Q: What chemical problem does this site on the DUF1883 domain-containing protein of Enterobacter bugandensis pose for a nanobody?

A: It mixes greasy side chains on strands and a helix with a polar, acidic patch, so a binder must cover the former while offering hydrogen-bond partners to the latter. All structures and outcomes here are computed, not measured, and real binding may differ.

Q: The target is: MDNVVAEKLFLKENDGVRVNSNDRCAIFLLNDFELNSFISALKRGMLTPVYQSTPVEVFSPSSEIWNVVICFQGAARKIRFNMERIESLD

The starting nanobody, our first reference, is: QVQLQESGGGLVQPGGSLRLSCSASGSTSNINIMGWYRQALGKQRELVANININGVTRYIDSVKGRFTISRDNAKNMVYLQMNSLKPEDTAVYFCNAVKQLGRGFIQQESYWGQGTQVTVSS

Folding the sequences together gives this model.
């Protein structure tokens, strides 16, 4: 998929990620078991992300390792983005 | 559909205090995070503090020790106690509510209030 990227990372509860981009995007937090079903649902048109203008932020519901999946709308000719962690400074 | 109403903004002298309140109404089930963002003139909106349904808080460094966020889950209220206010705290403060925790195939839905002005000036 040309407009989907994923990164695996640990997020504590109420930590999160912020994505900045020249394209609209949607962010999903998935465990390993959910990831294949998610990609299949996207390919089959059974899931249509709601794309938002950046910055887009999501917050983790629990302390675990997540697949952070970013789906871009694909309106930009060359997608440029960054991902920042939103983490506690304790 | 969630509607947020802020109150408690105003004009205060440096070193003073204000308490912001926000109520959520409408389809308020599954509001997992409530919080406050602020936007100063000519700047981007920034997170100030948030609190999740389990009471886990987050503050930006510039307000730690001065601001306290709290929530009443039964009433769908969030509060920001702002003490030791400084001129650089001057901004429009926006209440934010996030439905769902953004796990799995379900996206987080973010809702915003209209904002309340806080001005810290001599």
């Amino acid at each position: 998929m040309d407009n989907v990227v994923a990164e695996k990372l640990f997020l504590k509860e109420n930590d999160g990620v912020r994505v900045n981009s020249n394209d609209r995007c949607a962010i999903f937090l998935l465990n390993d078991f959910e990831l294949n079903s998610f990609i299949s649902a996207l390919k089959r048109g059974m899931l249509t992300p709601v794309y938002q203008s950046t910055p887009v932020e999501v917050f983790s519901p629990s302390s675990e390792i997540w697949n952070v999946v970013i789906c871009f709308q694909g309106a930009a000719r060359k997608i440029r983005f960054n991902m920042e962690r939103i983490e506690s400074l304790d | 559909q969630v509607q947020l109403q802020e109150s408690g903004g105003g004009l205060v002298q440096p070193g003073g205090s204000l308490r912001l309140s926000c109520s959520a109404s409408g389809s308020t089930s599954n509001i997992n995070i409530m919080g406050w963002y602020r936007q100063a003139l000519g700047k981007q909106r920034e997170l100030v503090a948030n609190i999740n349904i389990n009471g886990v808080t987050r503050y930006i460094d510039s307000v730690k020790g001065r601001f306290t966020i709290s929530r009443d889950n039964a009433k769908n209220m969030v509060y920001l106690q702002m003490n030791s206010l400084k001129p650089e705290d001057t901004a429009v403060y926006f209440c934010n509510a996030v439905k769902q925790l953004g796990r799995g195939f379900i996206q987080q839905e973010s809702y915003w209030g209209q904002g309340t002005q806080v001005t810290v000036s001599s």

Numbering is sequential along each chain, not by an antibody scheme. Is Gly102Leu, in the binder's CDR3, predicted to make a stronger partner?

A: No, a weaker one. Glycine grazes the target's Leu29, while leucine finds no lasting contact. The loop may lose useful flexibility for nothing in return.

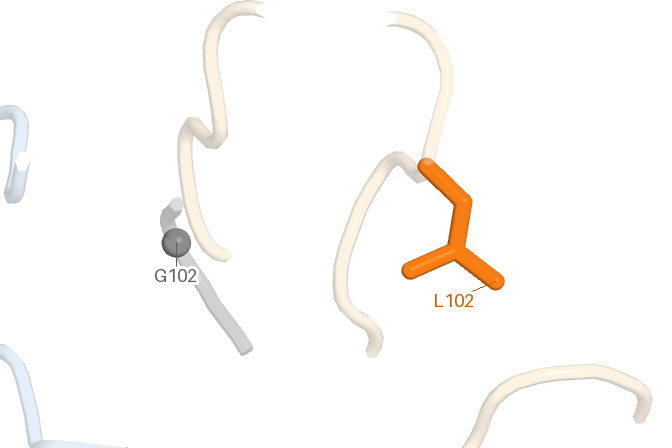
Gly102Leu, with the old residue overlaid in gray and the new in orange; target residues, blue in these close-ups, are too distant to appear. In every panel, a dashed line is a polar contact in that particular model; only those that persist from model to model count as bonds in the text.

Q: What is the predicted binding verdict on Arg103Gln, next along CDR3?

A: No real change. Arginine forms a salt bridge with the target's Glu64 and rests on its Trp66; glutamine only brushes its Leu47. New contacts may compensate: binder Leu101 and Phe105 reach target Val50 and Phe28, respectively, and binder Ile106 pairs backbones with target Leu29. The reference stays.

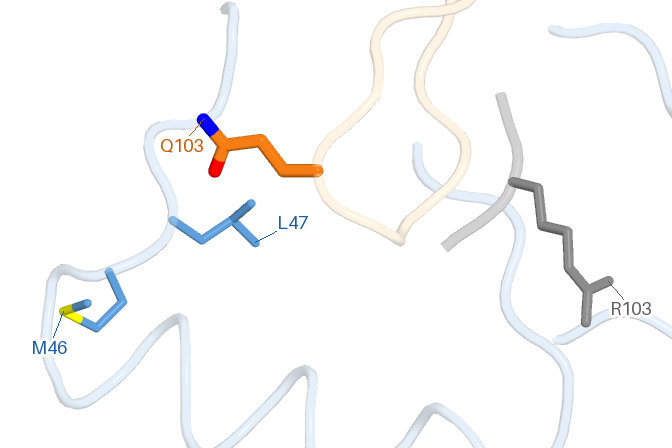
Arg103Gln, old binder overlaid, near target Met46 and Leu47.

Q: Is Phe105Tyr, also in CDR3, a predicted gain, loss or neutral?

A: A loss. Phenylalanine lies against the target's Leu30 and helix residues Ser37 and Phe38. Tyrosine trades Ser37 for Glu34 and hydrogen-bonds to the Phe38 backbone. That bond may not repay stripping water from the hydroxyl.

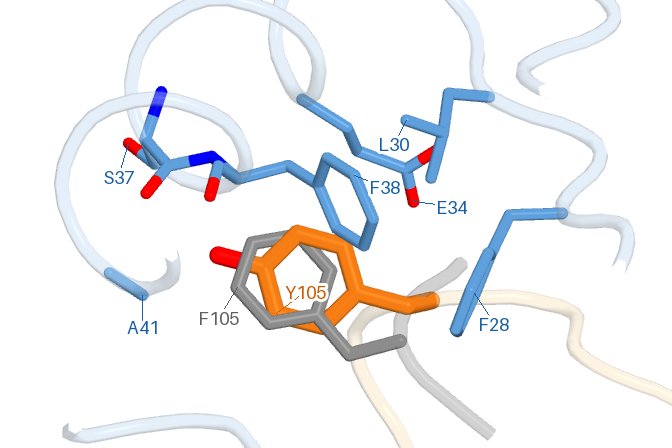
Phe105Tyr among target Phe28, Leu30, Glu34, Ser37, Phe38 and Ala41.

Q: Does Asn52Lys, in CDR2, improve modelled binding?

A: No, it makes it far worse. Asparagine hydrogen-bonds to the target's Glu13 and sits against its Asn14. With lysine, no reliable bound arrangement emerges, so an opposite charge near Glu13 is apparently not enough.

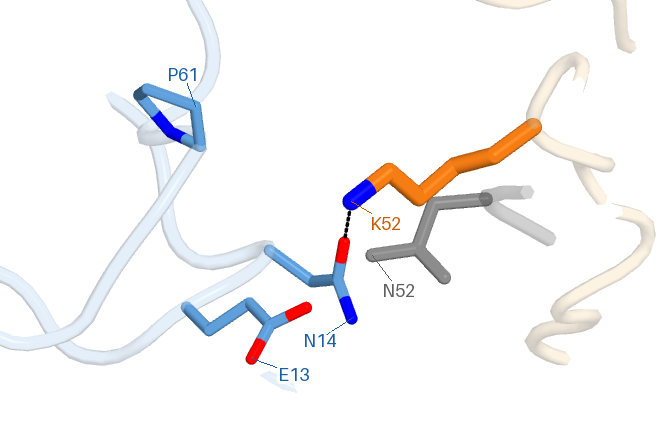
Asn52Lys near target Glu13, Asn14 and Pro61.

Q: What is the expected effect of Asn30Gly and Ile33Val in CDR1, together with Glu109Ala in CDR3?

A: Enhanced binding, and this becomes the reference. Position 30 makes no lasting contact either way, Val33 keeps isoleucine's contact with target Phe59, and Ala109 grazes target Gln52 where glutamate had no steady partner. Binder Lys64 gains a salt bridge to target Asp90, while binder Val98 and Leu101 meet target Phe59 and Val50, respectively. Shedding a negative charge could help near an acidic surface, but no single swap can be credited.

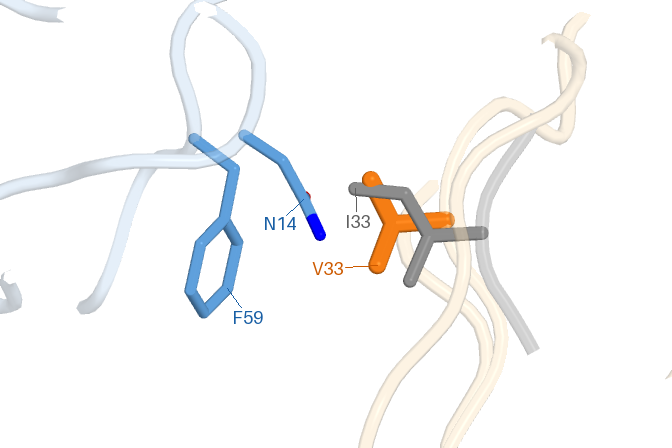
Ile33Val beside target Asn14 and Phe59.

Q: Is predicted binding lower or higher after Val33Gly?

A: Lower. Valine covers part of the target's Phe59 ring, and glycine has no side chain to do so. Binder Gln107 picks up target Ala26, but that seems not to replace the lost hydrophobic contact.

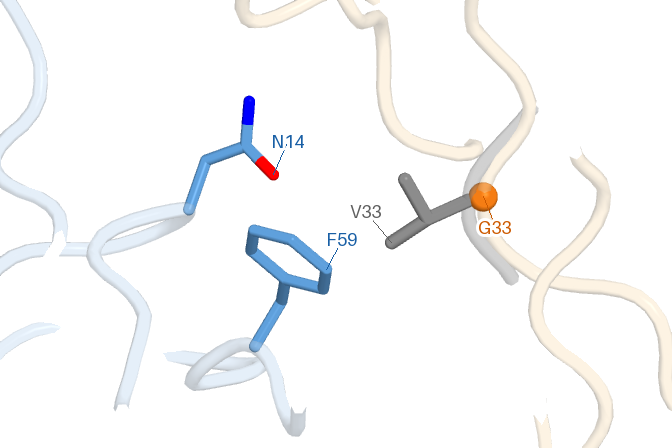
Val33Gly beside target Asn14 and Phe59.

Q: Do the CDR3 swaps Phe105Trp, Gln108His and Ala109His together make a stronger predicted partner?

A: No, a much weaker one. On the target, Trp105 gives up Phe28 but adds Leu30 and Ala41. His108 keeps Val58 and adds Leu29, but loses glutamine's hydrogen bond to the Phe59 backbone. His109 touches Val50 and bonds to Gln52, as does the binder's Ser110 backbone, while binder Leu101 leaves Val50. The larger rings may strain the loop, but the blame cannot be divided.

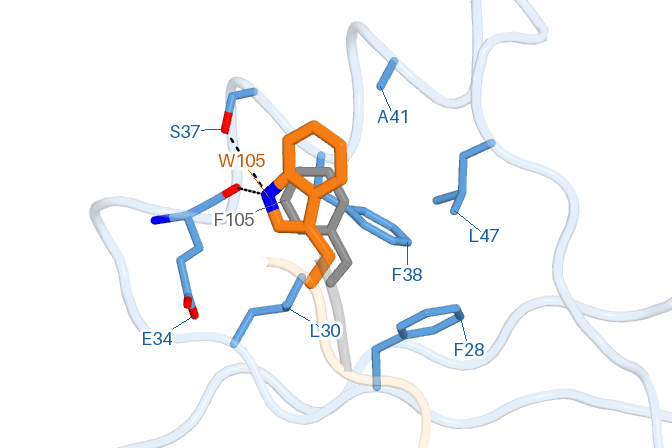
Phe105Trp among target Phe28, Leu30, Glu34, Ser37, Phe38, Ala41 and Leu47.

Q: What is the computed verdict on Asn52His?

A: Strongly unfavorable. Asparagine's contacts with target Glu13 and Asn14 give way to a complex that cannot be placed with confidence. Histidine can hydrogen-bond too, but its ring may not reproduce the amide's geometry.

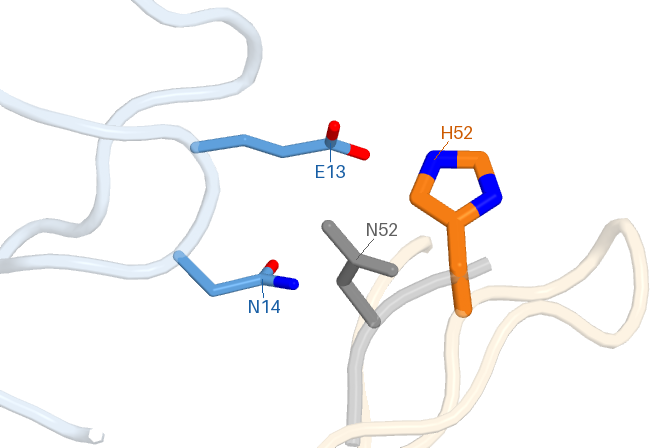
Asn52His beside target Glu13 and Asn14.

Q: How would you label Gln108Ile for predicted binding: gain, loss or neutral?

A: A large loss. Isoleucine keeps target Val58, adds Leu29 and pairs backbones with Ile27, giving up the bond to the Phe59 backbone. In CDR2, binder Asn52 and Arg58 stop resting on target Asn14 and Ile86, respectively. These changes do not clearly explain so large a drop.

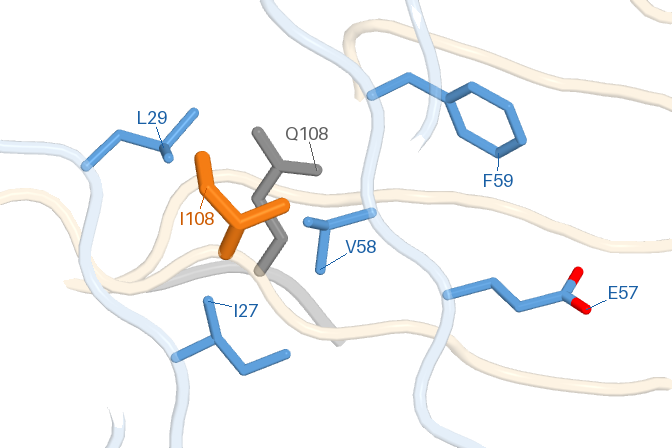
Gln108Ile among target Ile27, Leu29, Glu57, Val58 and Phe59.

Q: Does Asn52Ser improve predicted binding?

A: No, it makes it much worse. Serine still bonds to target Glu13 and touches Asn14, and binder Asn54 even gains packing against Glu13, so the contacts do not explain it. With lysine and histidine also faring badly, the position seems to need asparagine's particular reach and amide.

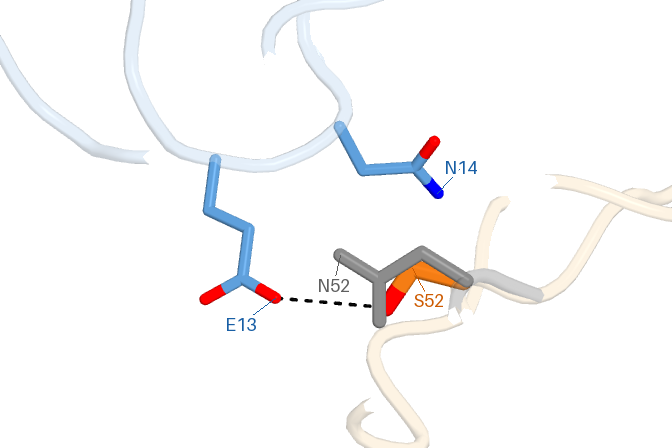
Asn52Ser beside target Glu13 and Asn14.

Q: What effect is expected from Gly104Arg in CDR3?

A: Stronger binding, so it is carried forward. Both residues merely skim the target's Glu34. Binder Arg58 gains packing against target Glu87, and binder Phe105 leaves Glu34. Longer-range attraction to the acidic target is plausible, but no salt bridge from Arg104 appears.

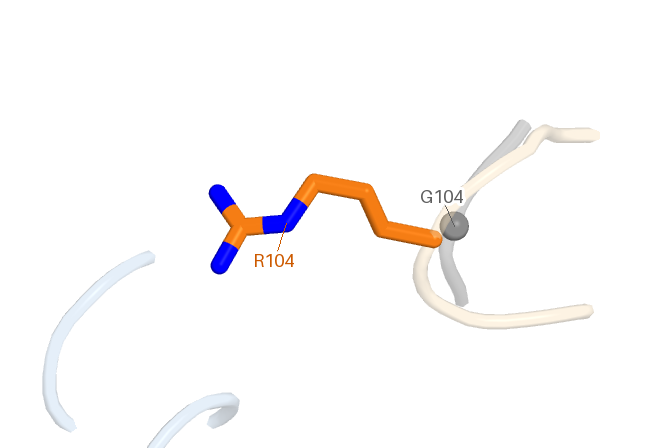
Gly104Arg, old binder and new, with no target residue near enough to draw.

Q: Is modelled binding lower or higher after Gln108Leu?

A: Higher, making this the reference. Leucine gives up the bond to the target's Phe59 backbone, lies against its Leu29 and Val58, and pairs backbones with its Ile27. Binder Ile106 pairs with target Leu29, binder Val98 reaches target Val58, and binder Phe105 regains target Glu34. Binder Asn52 and Arg58 lose packing against target Asn14 and Glu87, respectively.

Isoleucine makes the same direct contacts, so greasiness alone is not the explanation. Leucine branches farther from the backbone and may fit better, although the isoleucine variant also lacks Arg104.

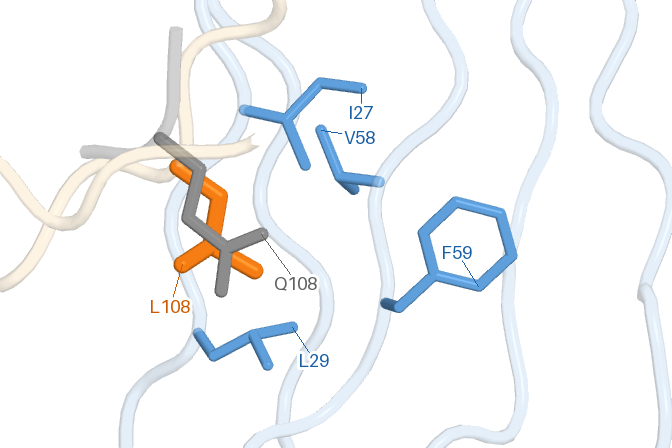
Gln108Leu among target Ile27, Leu29, Val58 and Phe59.

Q: Does Phe105Trp on its own make a stronger predicted partner?

A: No, an equivalent one, and phenylalanine stays. It already contacts the target's Phe28, Leu30, Glu34, Ser37, Phe38 and Leu47. Tryptophan keeps most of that packing, adds Ala41, and hydrogen-bonds to Ser37 and the Glu34 backbone, for no net benefit. This points toward the histidines in the earlier combined loss, though the reference has since changed.

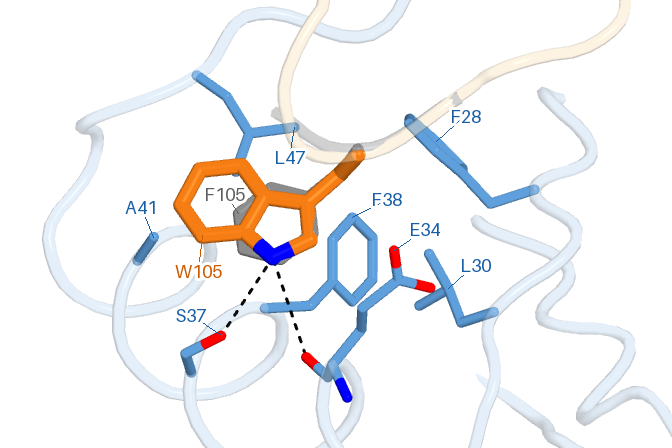
Phe105Trp among target Phe28, Leu30, Glu34, Ser37, Phe38, Ala41 and Leu47.

Q: What is the predicted verdict on Asn32Ser in CDR1?

A: Indifferent, so the reference holds. Asparagine only grazes the target's Pro61, and serine makes no lasting contact. There seems little to lose here.

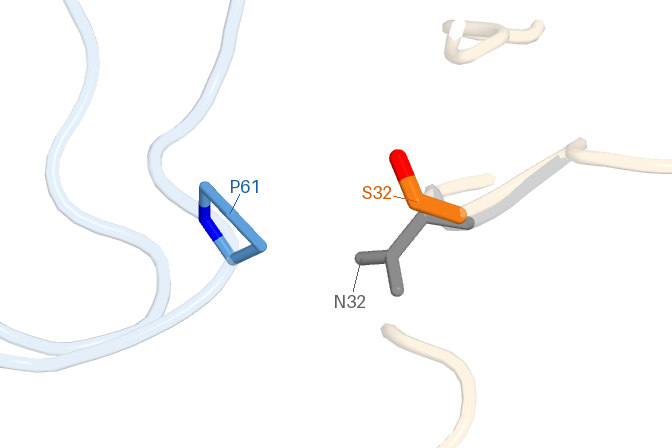
Asn32Ser near target Pro61.

Q: Are Asn50Met in CDR2 plus Val98Asp and Leu108Trp in CDR3 a predicted gain, loss or neutral?

A: A large loss, with no dependable placement on the target. In the reference, binder Asn50 bonds to target Asn14, Val98 covers target Val58 and Phe59, and Leu108 fits against target Leu29 and Val58. Removing an amide, putting charge against greasy residues and adding bulk could each hurt; this variant cannot separate them.

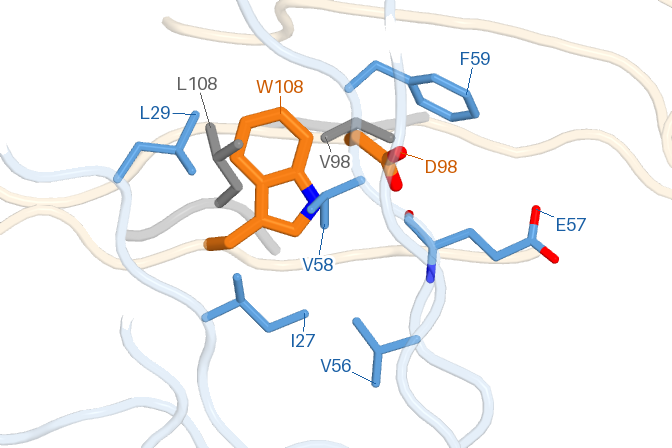
Leu108Trp and Val98Asp overlaid on the earlier pose, near target Ile27, Leu29 and Val56 through Phe59.

Q: Does Asn32Arg improve computed binding?

A: No, it worsens it. Arginine rests on the target's Pro61, which asparagine only grazes, but gains no salt bridge. Since serine is tolerated, bulk or unpaired charge may be the cost.

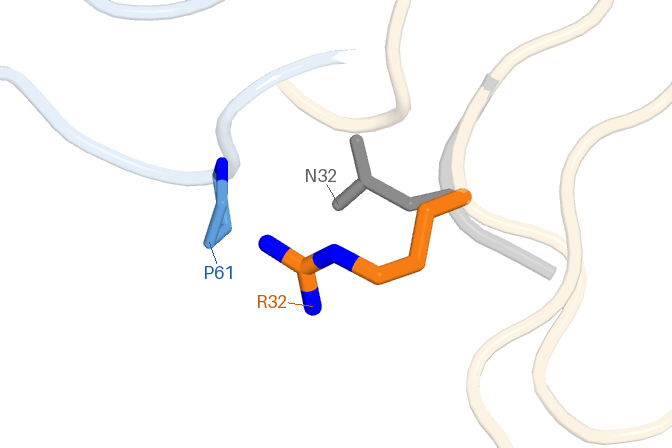
Arg32 from the Asn32Arg swap beside target Pro61.

Q: What is the expected effect of Arg58Met in CDR2?

A: Greatly diminished binding. Arginine hydrogen-bonds to the backbone of the target's Asn14, Ile86 and Glu87. Methionine is also long but its side chain cannot donate those bonds, which probably explains why no convincing complex emerges.

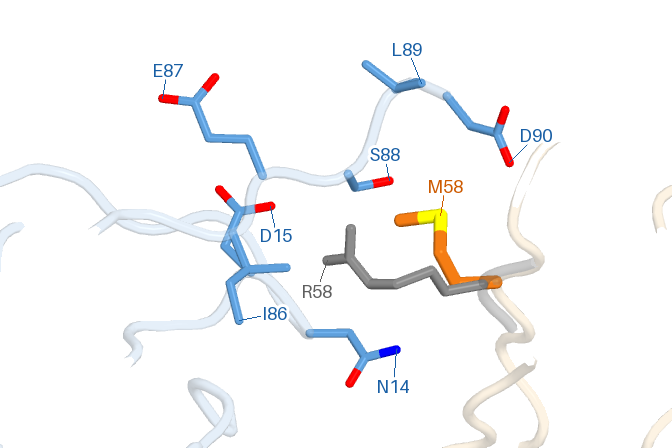
Arg58Met overlaid on the earlier pose, near target Asn14, Asp15 and Ile86 through Asp90.

Q: Is predicted binding lower or higher after Asn52Asp, Leu101Ile and Ala109Glu together?

A: Far lower, and the bound arrangement becomes uncertain. In the reference, binder Asn52 bonds to target Glu13, Leu101 rests on target Val50, and Ala109 skims target Gln52 and Val58. Aspartate would face Glu13 with a like charge, making it a suspect, but the branching change and restored glutamate may contribute.

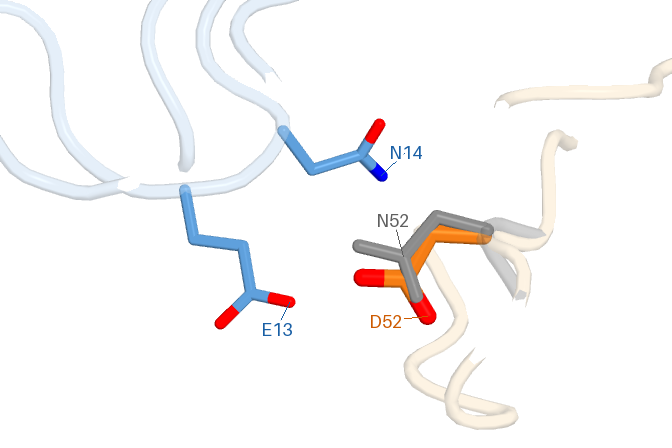
Asn52Asp overlaid on the earlier pose, beside target Glu13 and Asn14.

Q: Which design comes out best overall?

A: The one carrying Asn30Gly, Ile33Val, Gly104Arg, Gln108Leu and Glu109Ala. It is predicted to bind far better than the start, with a confidently modelled interface.

Its sequence is: QVQLQESGGGLVQPGGSLRLSCSASGSTSGINVMGWYRQALGKQRELVANININGVTRYIDSVKGRFTISRDNAKNMVYLQMNSLKPEDTAVYFCNAVKQLGRRFIQLASYWGQGTQVTVSS

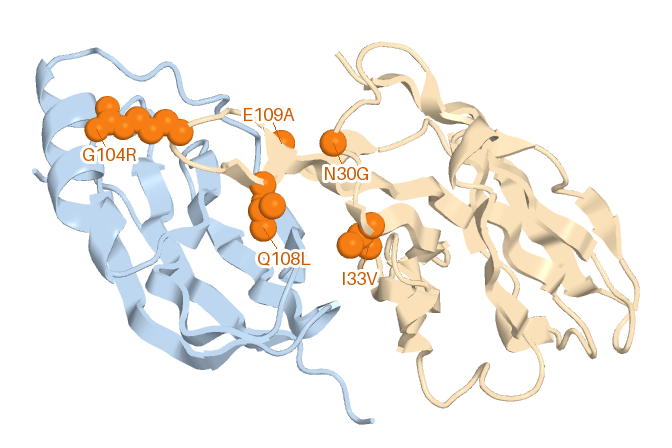
The whole final complex, target pale blue and binder pale orange, with side chains that differ from the start as orange spheres.

Q: What does this target want from a binder?

A: The predictions favor a precise polar CDR2: Asn52 and Asn54 bonding to target Glu13, Asn50 to target Asn14, and Arg58 to nearby target backbone. Framework Tyr37 adds a bond to target Glu57.

Elsewhere they favor fitted hydrophobic side chains: Val33 and Val98 over target Phe59, Leu101 on target Val50, phenylalanine or tryptophan at 105 against the helix, and Leu108 against target Leu29 and Val58. Binder residues 106 and 108 pair backbones with the target's strand, while Gln107 lies against target Phe28 and bonds to the Val50 backbone. Arginine is favored over glycine at 104, for less clear reasons.

They disfavor replacing the binder's Asn52 or Arg58, stripping the side chain from 33, and placing arginine at 32, leucine at 102, tyrosine at 105 or isoleucine at 108. Added acidic residues look risky, though they appear only in combined swaps. Extra contacts alone do not ensure stronger predicted binding.